# Ranking nanobody variants against 5-hydroxyisourate hydrolase

A tyrosine near the C-terminus of 5-hydroxyisourate hydrolase from Agaricomycetes offers a binder a broad aromatic ring to lean on. The rest of the site, spread over strands and loops, mixes leucines with histidines, arginines and exposed backbone.

Target sequence: MSRSPITCHILDSSLGKPAAGVQVRLQECKPSTTNVDVWESLAEGETDSDGRCTNLLPVSTSLRAGGLYKMVFKVKPYFEQSDRKCFYPWVEIPFEVVNAEEHYHIPLLISPYSYTTYRGS

Starting nanobody (VHH) sequence: QLQLVESGGGLVQPGGSLRLSCEASGSIVSDYLMAWYRQAPGKQRELVAWILGDGDTKYADSVKGRFTISRDNAKNTVYLQMNSLRPEDTAIYYCAAINILPENGPFHWGKGTPVTVSS

Modelled complex:
């Protein structure tokens, strides 16, 4: 109840540590009568020293039930700071909000040429 | 509090096999993404293999086809079966538990078990 409805956590799985300083954007898919999805930015943030971004939206924000949302993780600059090339210019993780009363946590495990996400509880 | 204890390391000849074990206490391994990392002298720690609570696995390219990660929930233990060992597999092998819950810290580490591959 007392937390932002959407949070994320980024871990550098190749080195086994949090991925701090990663720029993050939250977007919502708007209804469209065309074949083109329209995504609107709702929030931006940066991961902290533990690799978390926990304050993207105000705590009082209501999510749209049945809505489609997307997290955008700007992972390439993170790898470049350690002289590692990254195949992905960024990573996008779309997800559906079925129950607007739930908290949604988006974890991302990154390496230079692979990423993994999963739905916890 | 989660504690991880590795065992099964040792000296082995090239082409040989070892089975590493990581026994957990204080928490259930199926609640975590469990992984094996290794660190050779003078090198950065690198991921070897990992296994999710649902059994999905992933391997580093350098070990695919030779190493197998598995889990025994009844024994609260994660294993790494290492076959066709090569000198470049020489390292200290660490068991890690990655917490998938939003409130916890990212990694819990064992103390490591040394593996030496030499003739």
């Amino acid at each position: 109840m007392s937390r932002s409805p959407i949070t994320c956590h980024i871990l550098d799985s190749s080195l086994g540590k949090p991925a701090a300083g990663v720029q993050v954007r939250l977007q919502e898919c708007k209804p469209s009568t065309t074949n083109v999805d329209v995504w609107e930015s709702l929030a931006e943030g940066e991961t902290d020293s533990d690799g978390r971004c926990t304050n993207l939206l105000p705590v009082s924000t209501s999510l749209r039930a049945g809505g489609l949302y997307k997290m955008v993780f700007k992972v390439k600059p993170y790898f470049e700071q350690s002289d590692r090339k990254c195949f992905y210019p960024w990573v996008e993780i779309p997800f559906e909000v079925v129950n607007a009363e739930e908290h949604y946590h988006i974890p991302l495990l990154i390496s230079p040429y692979s990423y993994t996400t999963y739905r916890g509880s | 509090q989660l504690q991880l204890v590795e065992s099964g390391g040792g000296l082995v000849q090239p082409g040989g096999s070892l089975r590493l074990s990581c026994e957990a206490s204080g928490s259930i391994v199926s609640d975590y993404l469990m992984a094996w990392y290794r660190q050779a002298p003078g090198k950065q720690r690198e991921l070897v293999a990992w296994i999710l609570g649902d059994g999905d696995t992933k391997y580093a390219d350098s070990v695919k086809g030779r190493f197998t990660i598995s889990r025994d929930n009844a024994k609260n233990t994660v294993y790494l079966q290492m076959n066709s060992l090569r000198p470049e597999d020489t390292a200290i092998y660490y068991c890690a538990a990655i917490n998938i819950l939003p409130e916890n810290g990212p990694f819990h580490w064992g103390k490591g078990t040394p593996v030496t591959v030499s003739s």

All structures and binding effects here are computed predictions, not experimental results. Residues are numbered sequentially along each chain, not by an antibody scheme.

In the starting design, binder L52 and I100 rest against that tyrosine, target Y118. Binder I98 and F107 cover target L11, while binder E103 forms a salt bridge with target R3. The framework also takes part, with binder Y37, Q44, R45 and W109 lining the target stretch from S13 to G16. Each round mutates the incumbent, meaning the best design so far, and is judged against it.

Round 1. P102I replaces a CDR3 proline that lies against target H105. The mutation is predicted to be favorable for binding, and the variant becomes the incumbent. The isoleucine only grazes target H9 and H105, but contacts appear elsewhere: binder D54 and L101 reach target Y118, and binder L47 makes a backbone hydrogen bond with target S14. Since proline restricts the backbone, the gain may come from letting the loop settle differently.

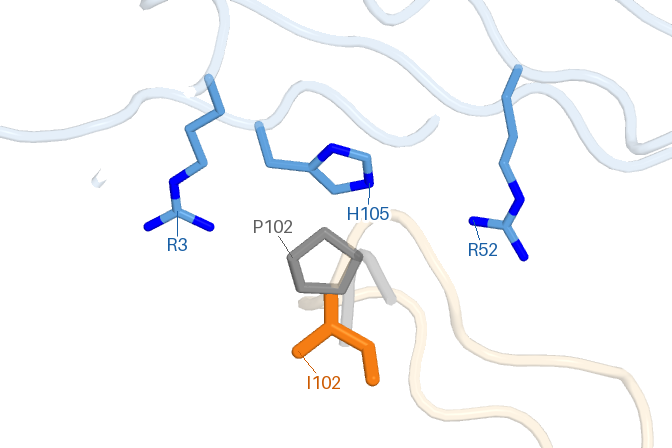
P102I near target R3, R52 and H105, with the old side chain in gray, the new one in orange and target residues in blue. Only one of the repeated predictions is pictured each time, with dashes for its possible hydrogen bonds; the discussion ignores those that don't recur across predictions.

Round 2. Binder L101, in CDR3, sits against target Y118 and G120. Consider L101N, which tends to worsen modelled binding, so the incumbent stays. The asparagine hydrogen-bonds to the backbone of target G120 but gives up the packing on Y118. Binder D54 also leaves that ring, and binder W50 leaves target L109. A new hydrogen bond apparently does not repay the lost nonpolar contact.

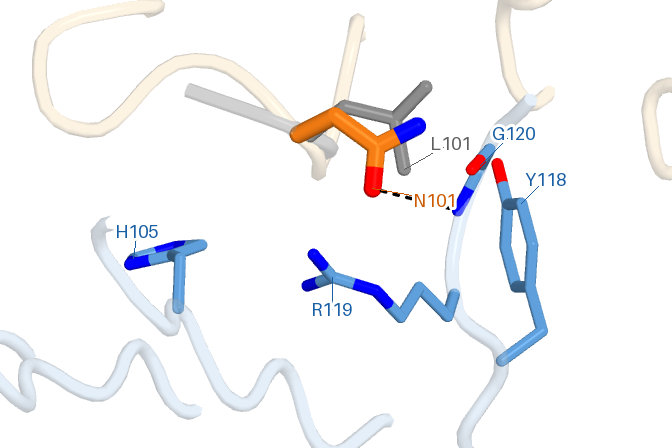
L101N with target H105, Y118, R119 and G120.

Round 3. I102N puts a polar amide where the isoleucine brushes target H9 and H105. In this model, the mutation appears to leave the binder no better or worse at binding, and it is not kept. The asparagine makes only light contact with target R52. This suggests that the benefit in round 1 owes more to removing proline than to adding a hydrophobic side chain.

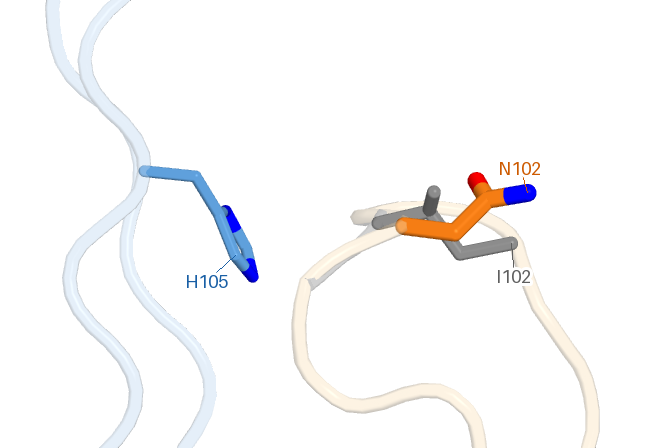
I102N beside target H105.

Round 4. G53L and E103S arrive together. Binder G53, in CDR2, just reaches target Y118. Binder E103 has its salt bridge to target R3, hydrogen bonds to target T7 and H103, a backbone hydrogen bond to target R52 and packing on target H105. Introduced into the binder, the pair gives an improved predicted affinity, and both mutations carry forward. L53 now lies against target Y118, and binder L101 gains a backbone hydrogen bond with target S121. S103 hydrogen-bonds to target R3 and keeps the R52 and H105 contacts, although some framework contacts with target S13 and L15 lapse. Better cover of the tyrosine is a plausible cause, but neither mutation is tested alone.

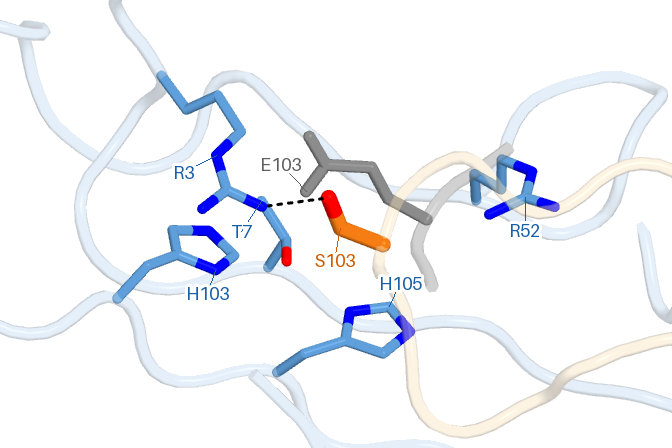
E103S among target R3, T7, R52, H103 and H105.

Round 5. L53Y exchanges the leucine on target Y118 for an aromatic residue. Predicted affinity for this variant goes down, and the incumbent keeps its leucine. Y53 still meets target Y118, and binder I100 gains contacts with target H105 and P107, but binder F107 comes off target L11. The larger, stiffer side chain may nudge the binder enough to spoil packing elsewhere.

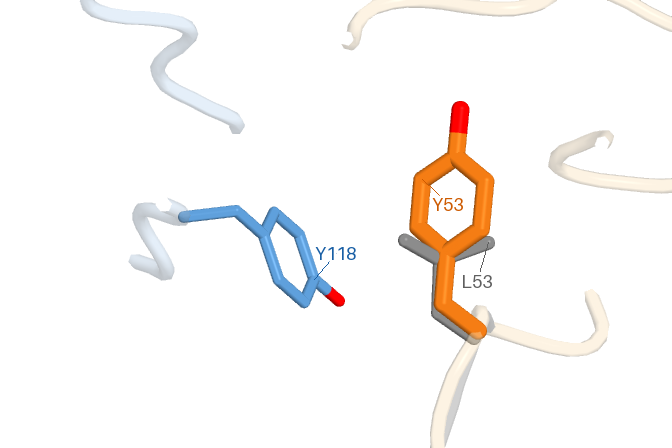
L53Y beside target Y118.

Round 6. S103H and G105Y enlarge two small CDR3 residues. Both hydrogen-bond through their backbones to target R52, and the serine also contacts target R3 and H105. In the prediction, the pair renders the binder far less sticky toward the target, and it is dropped. The model finds no reliable placement for the variant, so new contacts cannot be read. Two rings may be too bulky for this turn, or the turn may need glycine's flexibility.

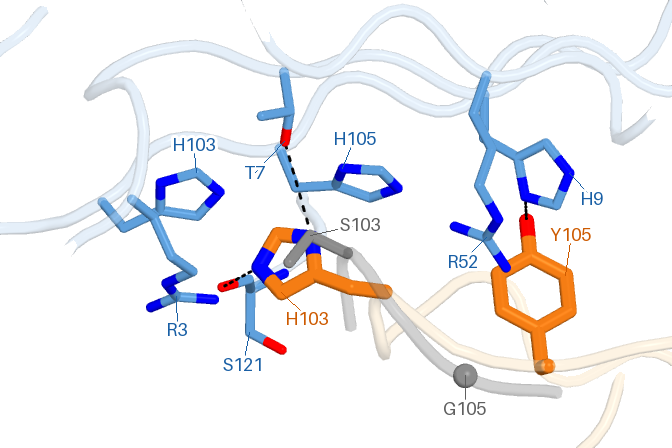
S103H and G105Y with target R3, T7, H9, R52, H103, H105 and S121.

Round 7. L101N and S103D alter the leucine that contacts target Y118 and S121 and the serine that contacts target R3, R52 and H105. The combination is computed to be unfavorable for binding, leaving the incumbent in place. N101 hydrogen-bonds to the backbone of target S121, while D103 finds no lasting partner. The binder shifts, regaining framework contacts with target S13 and L15 but losing the bond from binder G105 to target R52. L101N is already costly alone, so the aspartate's share is unclear.

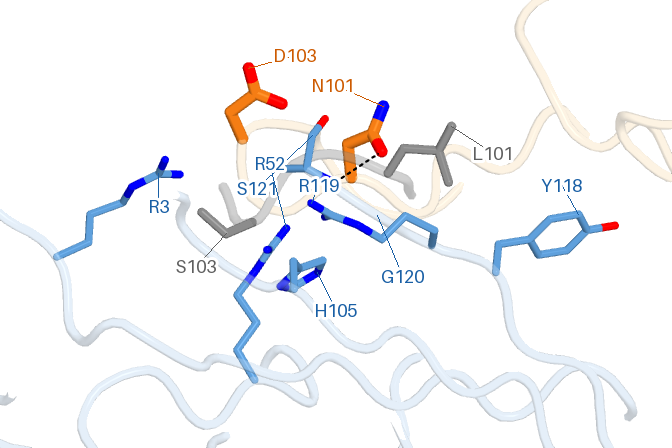
L101N and S103D with target R3, R52, H105, Y118, R119, G120 and S121.

Round 8. Binder N104, in CDR3, makes only glancing contact with target R52. Consider N104V, which worsens predicted binding sharply and is rejected. The valine touches that arginine just as lightly, while binder I102 and S103 add contacts with target H105 and T7, respectively. The contacts do not explain the loss. One possibility is that the loop needs a backbone shape that asparagine adopts easily and a β-branched valine resists.

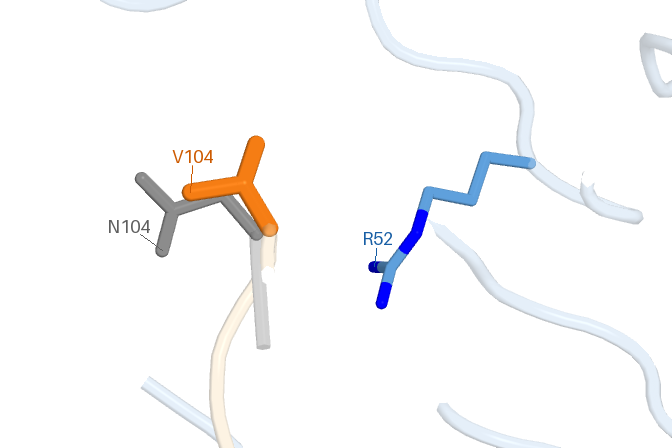
N104V beside target R52.

Round 9. K58S shortens a CDR2 lysine that skims target S13 and S114, and L101A trims the leucine that contacts target Y118 and S121. In this model, the two appear to leave the binder far worse at binding, and the incumbent stands. No dependable bound structure emerges. Lost packing on the tyrosine would fit round 2, though a contribution from K58S cannot be excluded.

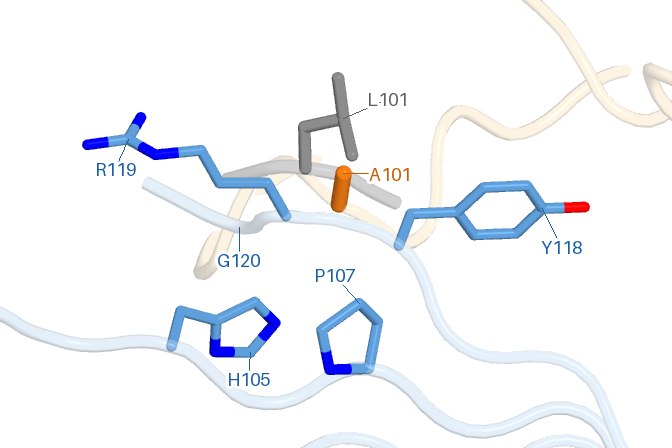
L101A with target H105, P107, Y118, R119 and G120.

Round 10. L52F enlarges a CDR2 leucine now in light contact with target L109 and Y118. Alongside it, S103E restores glutamate where the serine meets target R3, R52 and H105. Introduced together, they give a severely compromised predicted affinity and are discarded. The variant's position on the target is too uncertain to interpret. Earlier incumbents accommodate glutamate at 103, so crowding by the phenylalanine seems the likelier cause, though it is not isolated.

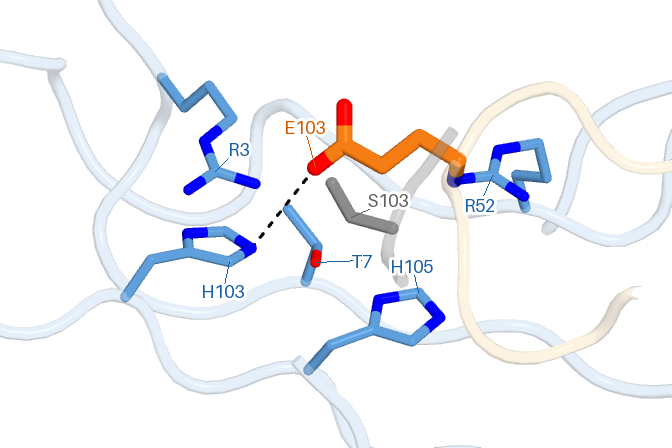
S103E with target R3, T7, R52, H103 and H105.

Round 11. L53R puts a charge in place of the leucine on target Y118, and I98P replaces a CDR3 isoleucine that lightly touches target H9 and R52. Predicted affinity for the variant falls steeply, and neither mutation is kept. The model cannot dock it with confidence. Proline could distort the base of CDR3, arginine could be costly to bury, or both.

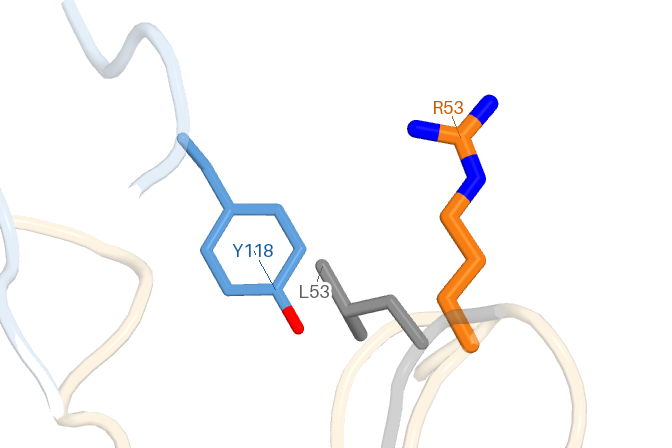
L53R beside target Y118, with the variant laid onto the earlier design's pose.

Round 12. S103E is now paired with P106E. The serine contacts target R3, R52 and H105, while the CDR3 proline has no consistent target partner. As modelled, the pair renders the binder stickier toward the target, and this variant becomes the incumbent. E103 recovers the salt bridge to target R3, hydrogen-bonds to target H103, lies against target T7 and H105, and keeps its backbone bond to target R52. E106 just reaches that same R52. Binder L33 moves from target L109 to Y118, and binder Y37 engages target S13 and L15. Acidic side chains plausibly suit this arginine-bearing patch, and removing the proline may also help, but the credit cannot be divided.

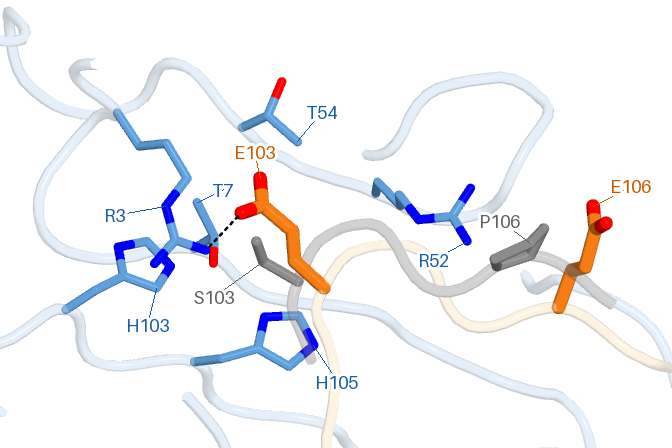
S103E and P106E with target R3, T7, R52, T54, H103 and H105.

Round 13. W50N removes a CDR2 tryptophan resting on target S13 and L109, and I102S shrinks a residue at the edge of target H105. The pair is predicted to be roughly neutral for binding, so the incumbent is unchanged. N50 only brushes target L109, S102 grazes target H105 and S121, and binder L33 leaves target Y118. Unless the two mutations offset each other, the tryptophan contributes less than its size suggests.

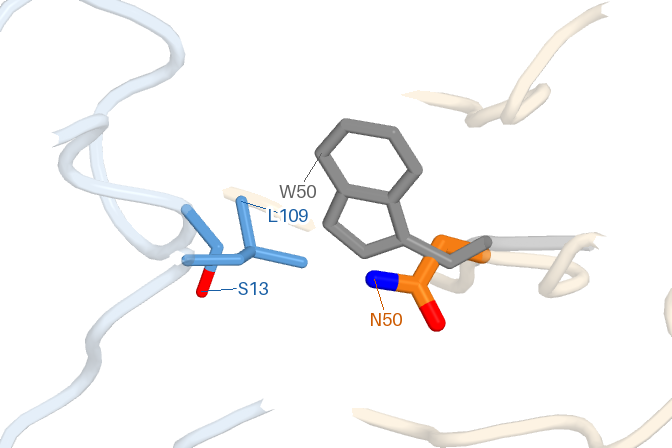
W50N with target S13 and L109.

Round 14. Binder I102 lightly touches target H105, and the backbone of binder G105 hydrogen-bonds to target R52. Consider I102T with G105A, a pairing that tends to worsen computed binding and is set aside. Both contacts persist, and binder E103 even adds interactions with target T7 and H103, so the contacts offer no explanation. Given the tolerance of position 102 in rounds 3 and 13, a need for glycine at 105 is a reasonable but unproven reading.

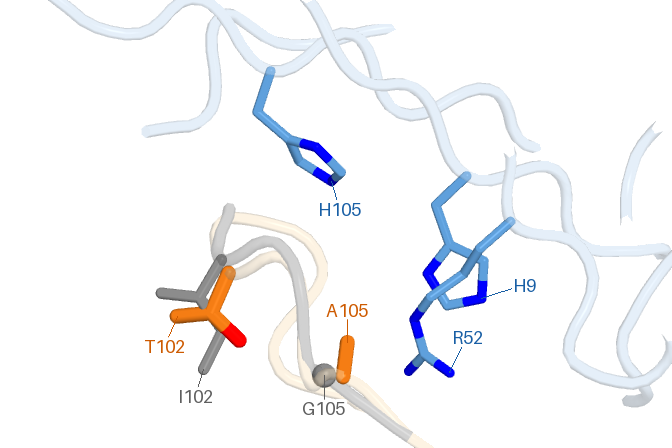
G105A and I102T with target H9, R52 and H105.

Round 15. L53F changes the leucine on target Y118, and F107H changes the CDR3 phenylalanine that covers target L11, G16 and K17. In this model, they appear to leave the binder much worse at binding, and the incumbent holds. F53 still meets the tyrosine, but H107 has no stable contact. Binder L47 and W50 move onto the vacated patch, while binder Y37 loses target S13 and L15. The more polar histidine probably covers this surface poorly, and round 5 suggests that a ring at 53 may add to the cost.

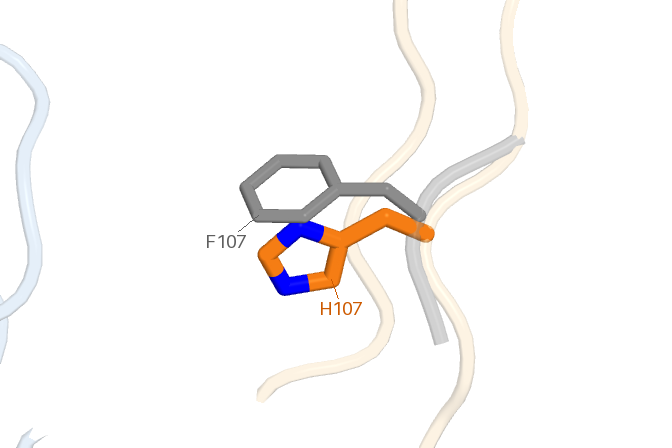
F107H, with the old binder laid onto the new pose and no target residue close enough to be drawn.

Round 16. L101D puts an acid in place of the leucine contacting target Y118 and S121. E103H replaces the glutamate that pairs with target R3 and also meets target T7, R52, H103 and H105. Introduced into the binder, they give a greatly reduced predicted affinity and are not retained. Both new residues make only faint contacts, the leucine's packing and the salt bridge are gone, and binder I98 slips off target L11. The variant probably weakens a nonpolar anchor and a charged one at once.

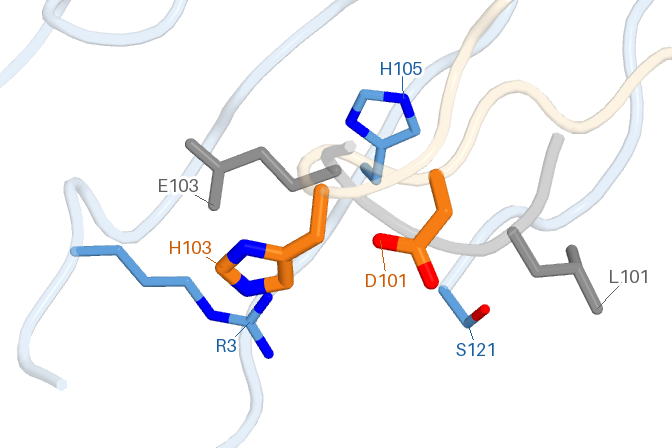
E103H and L101D with target R3, H105 and S121, with the old binder laid onto the new pose.

The best design overall is the incumbent from round 12: QLQLVESGGGLVQPGGSLRLSCEASGSIVSDYLMAWYRQAPGKQRELVAWILLDGDTKYADSVKGRFTISRDNAKNTVYLQMNSLRPEDTAIYYCAAINILIENGEFHWGKGTPVTVSS

It differs from the start by G53L, P102I and P106E, with position 103 back at its original glutamate. Its predicted binding is far better than that of the starting design, and the modelled interface carries moderate confidence.

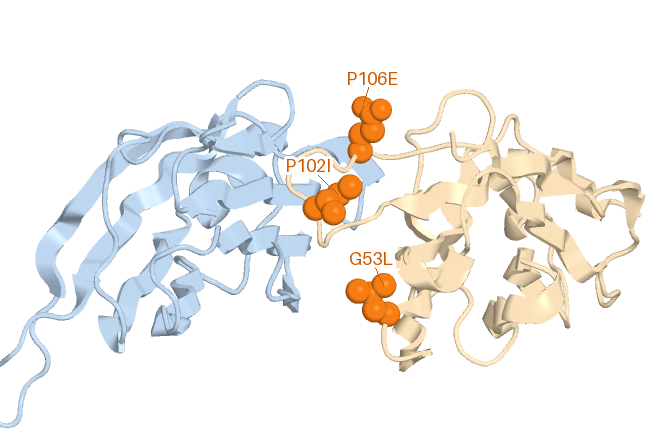
The whole final complex, with the target in pale blue, the binder in pale orange and the side chains that differ from the start as orange spheres.

The predictions favor a binder that surrounds target Y118 with aliphatic side chains, here L33, L53, I100 and L101. They also favor nonpolar cover of target L11 by binder I98, I100 and F107, next to framework hydrogen bonds from Y37, R45 and L47 to the target backbone between S13 and G16. Facing target R3 and R52, the best arrangement has glutamates at binder 103 and 106, though serine is workable at 103, with N104 and G105 preserved between them. Binder position 102 accepts isoleucine or asparagine in place of proline, and position 50 may be forgiving.

The clearest things to avoid, each predicted to weaken binding on its own, are tyrosine at binder 53, asparagine at 101 and valine at 104. Paired mutations argue more tentatively against extra bulk at 52 or 105, arginine or phenylalanine at 53, proline at 98, a small or acidic residue at 101, and histidine at 103 or 107.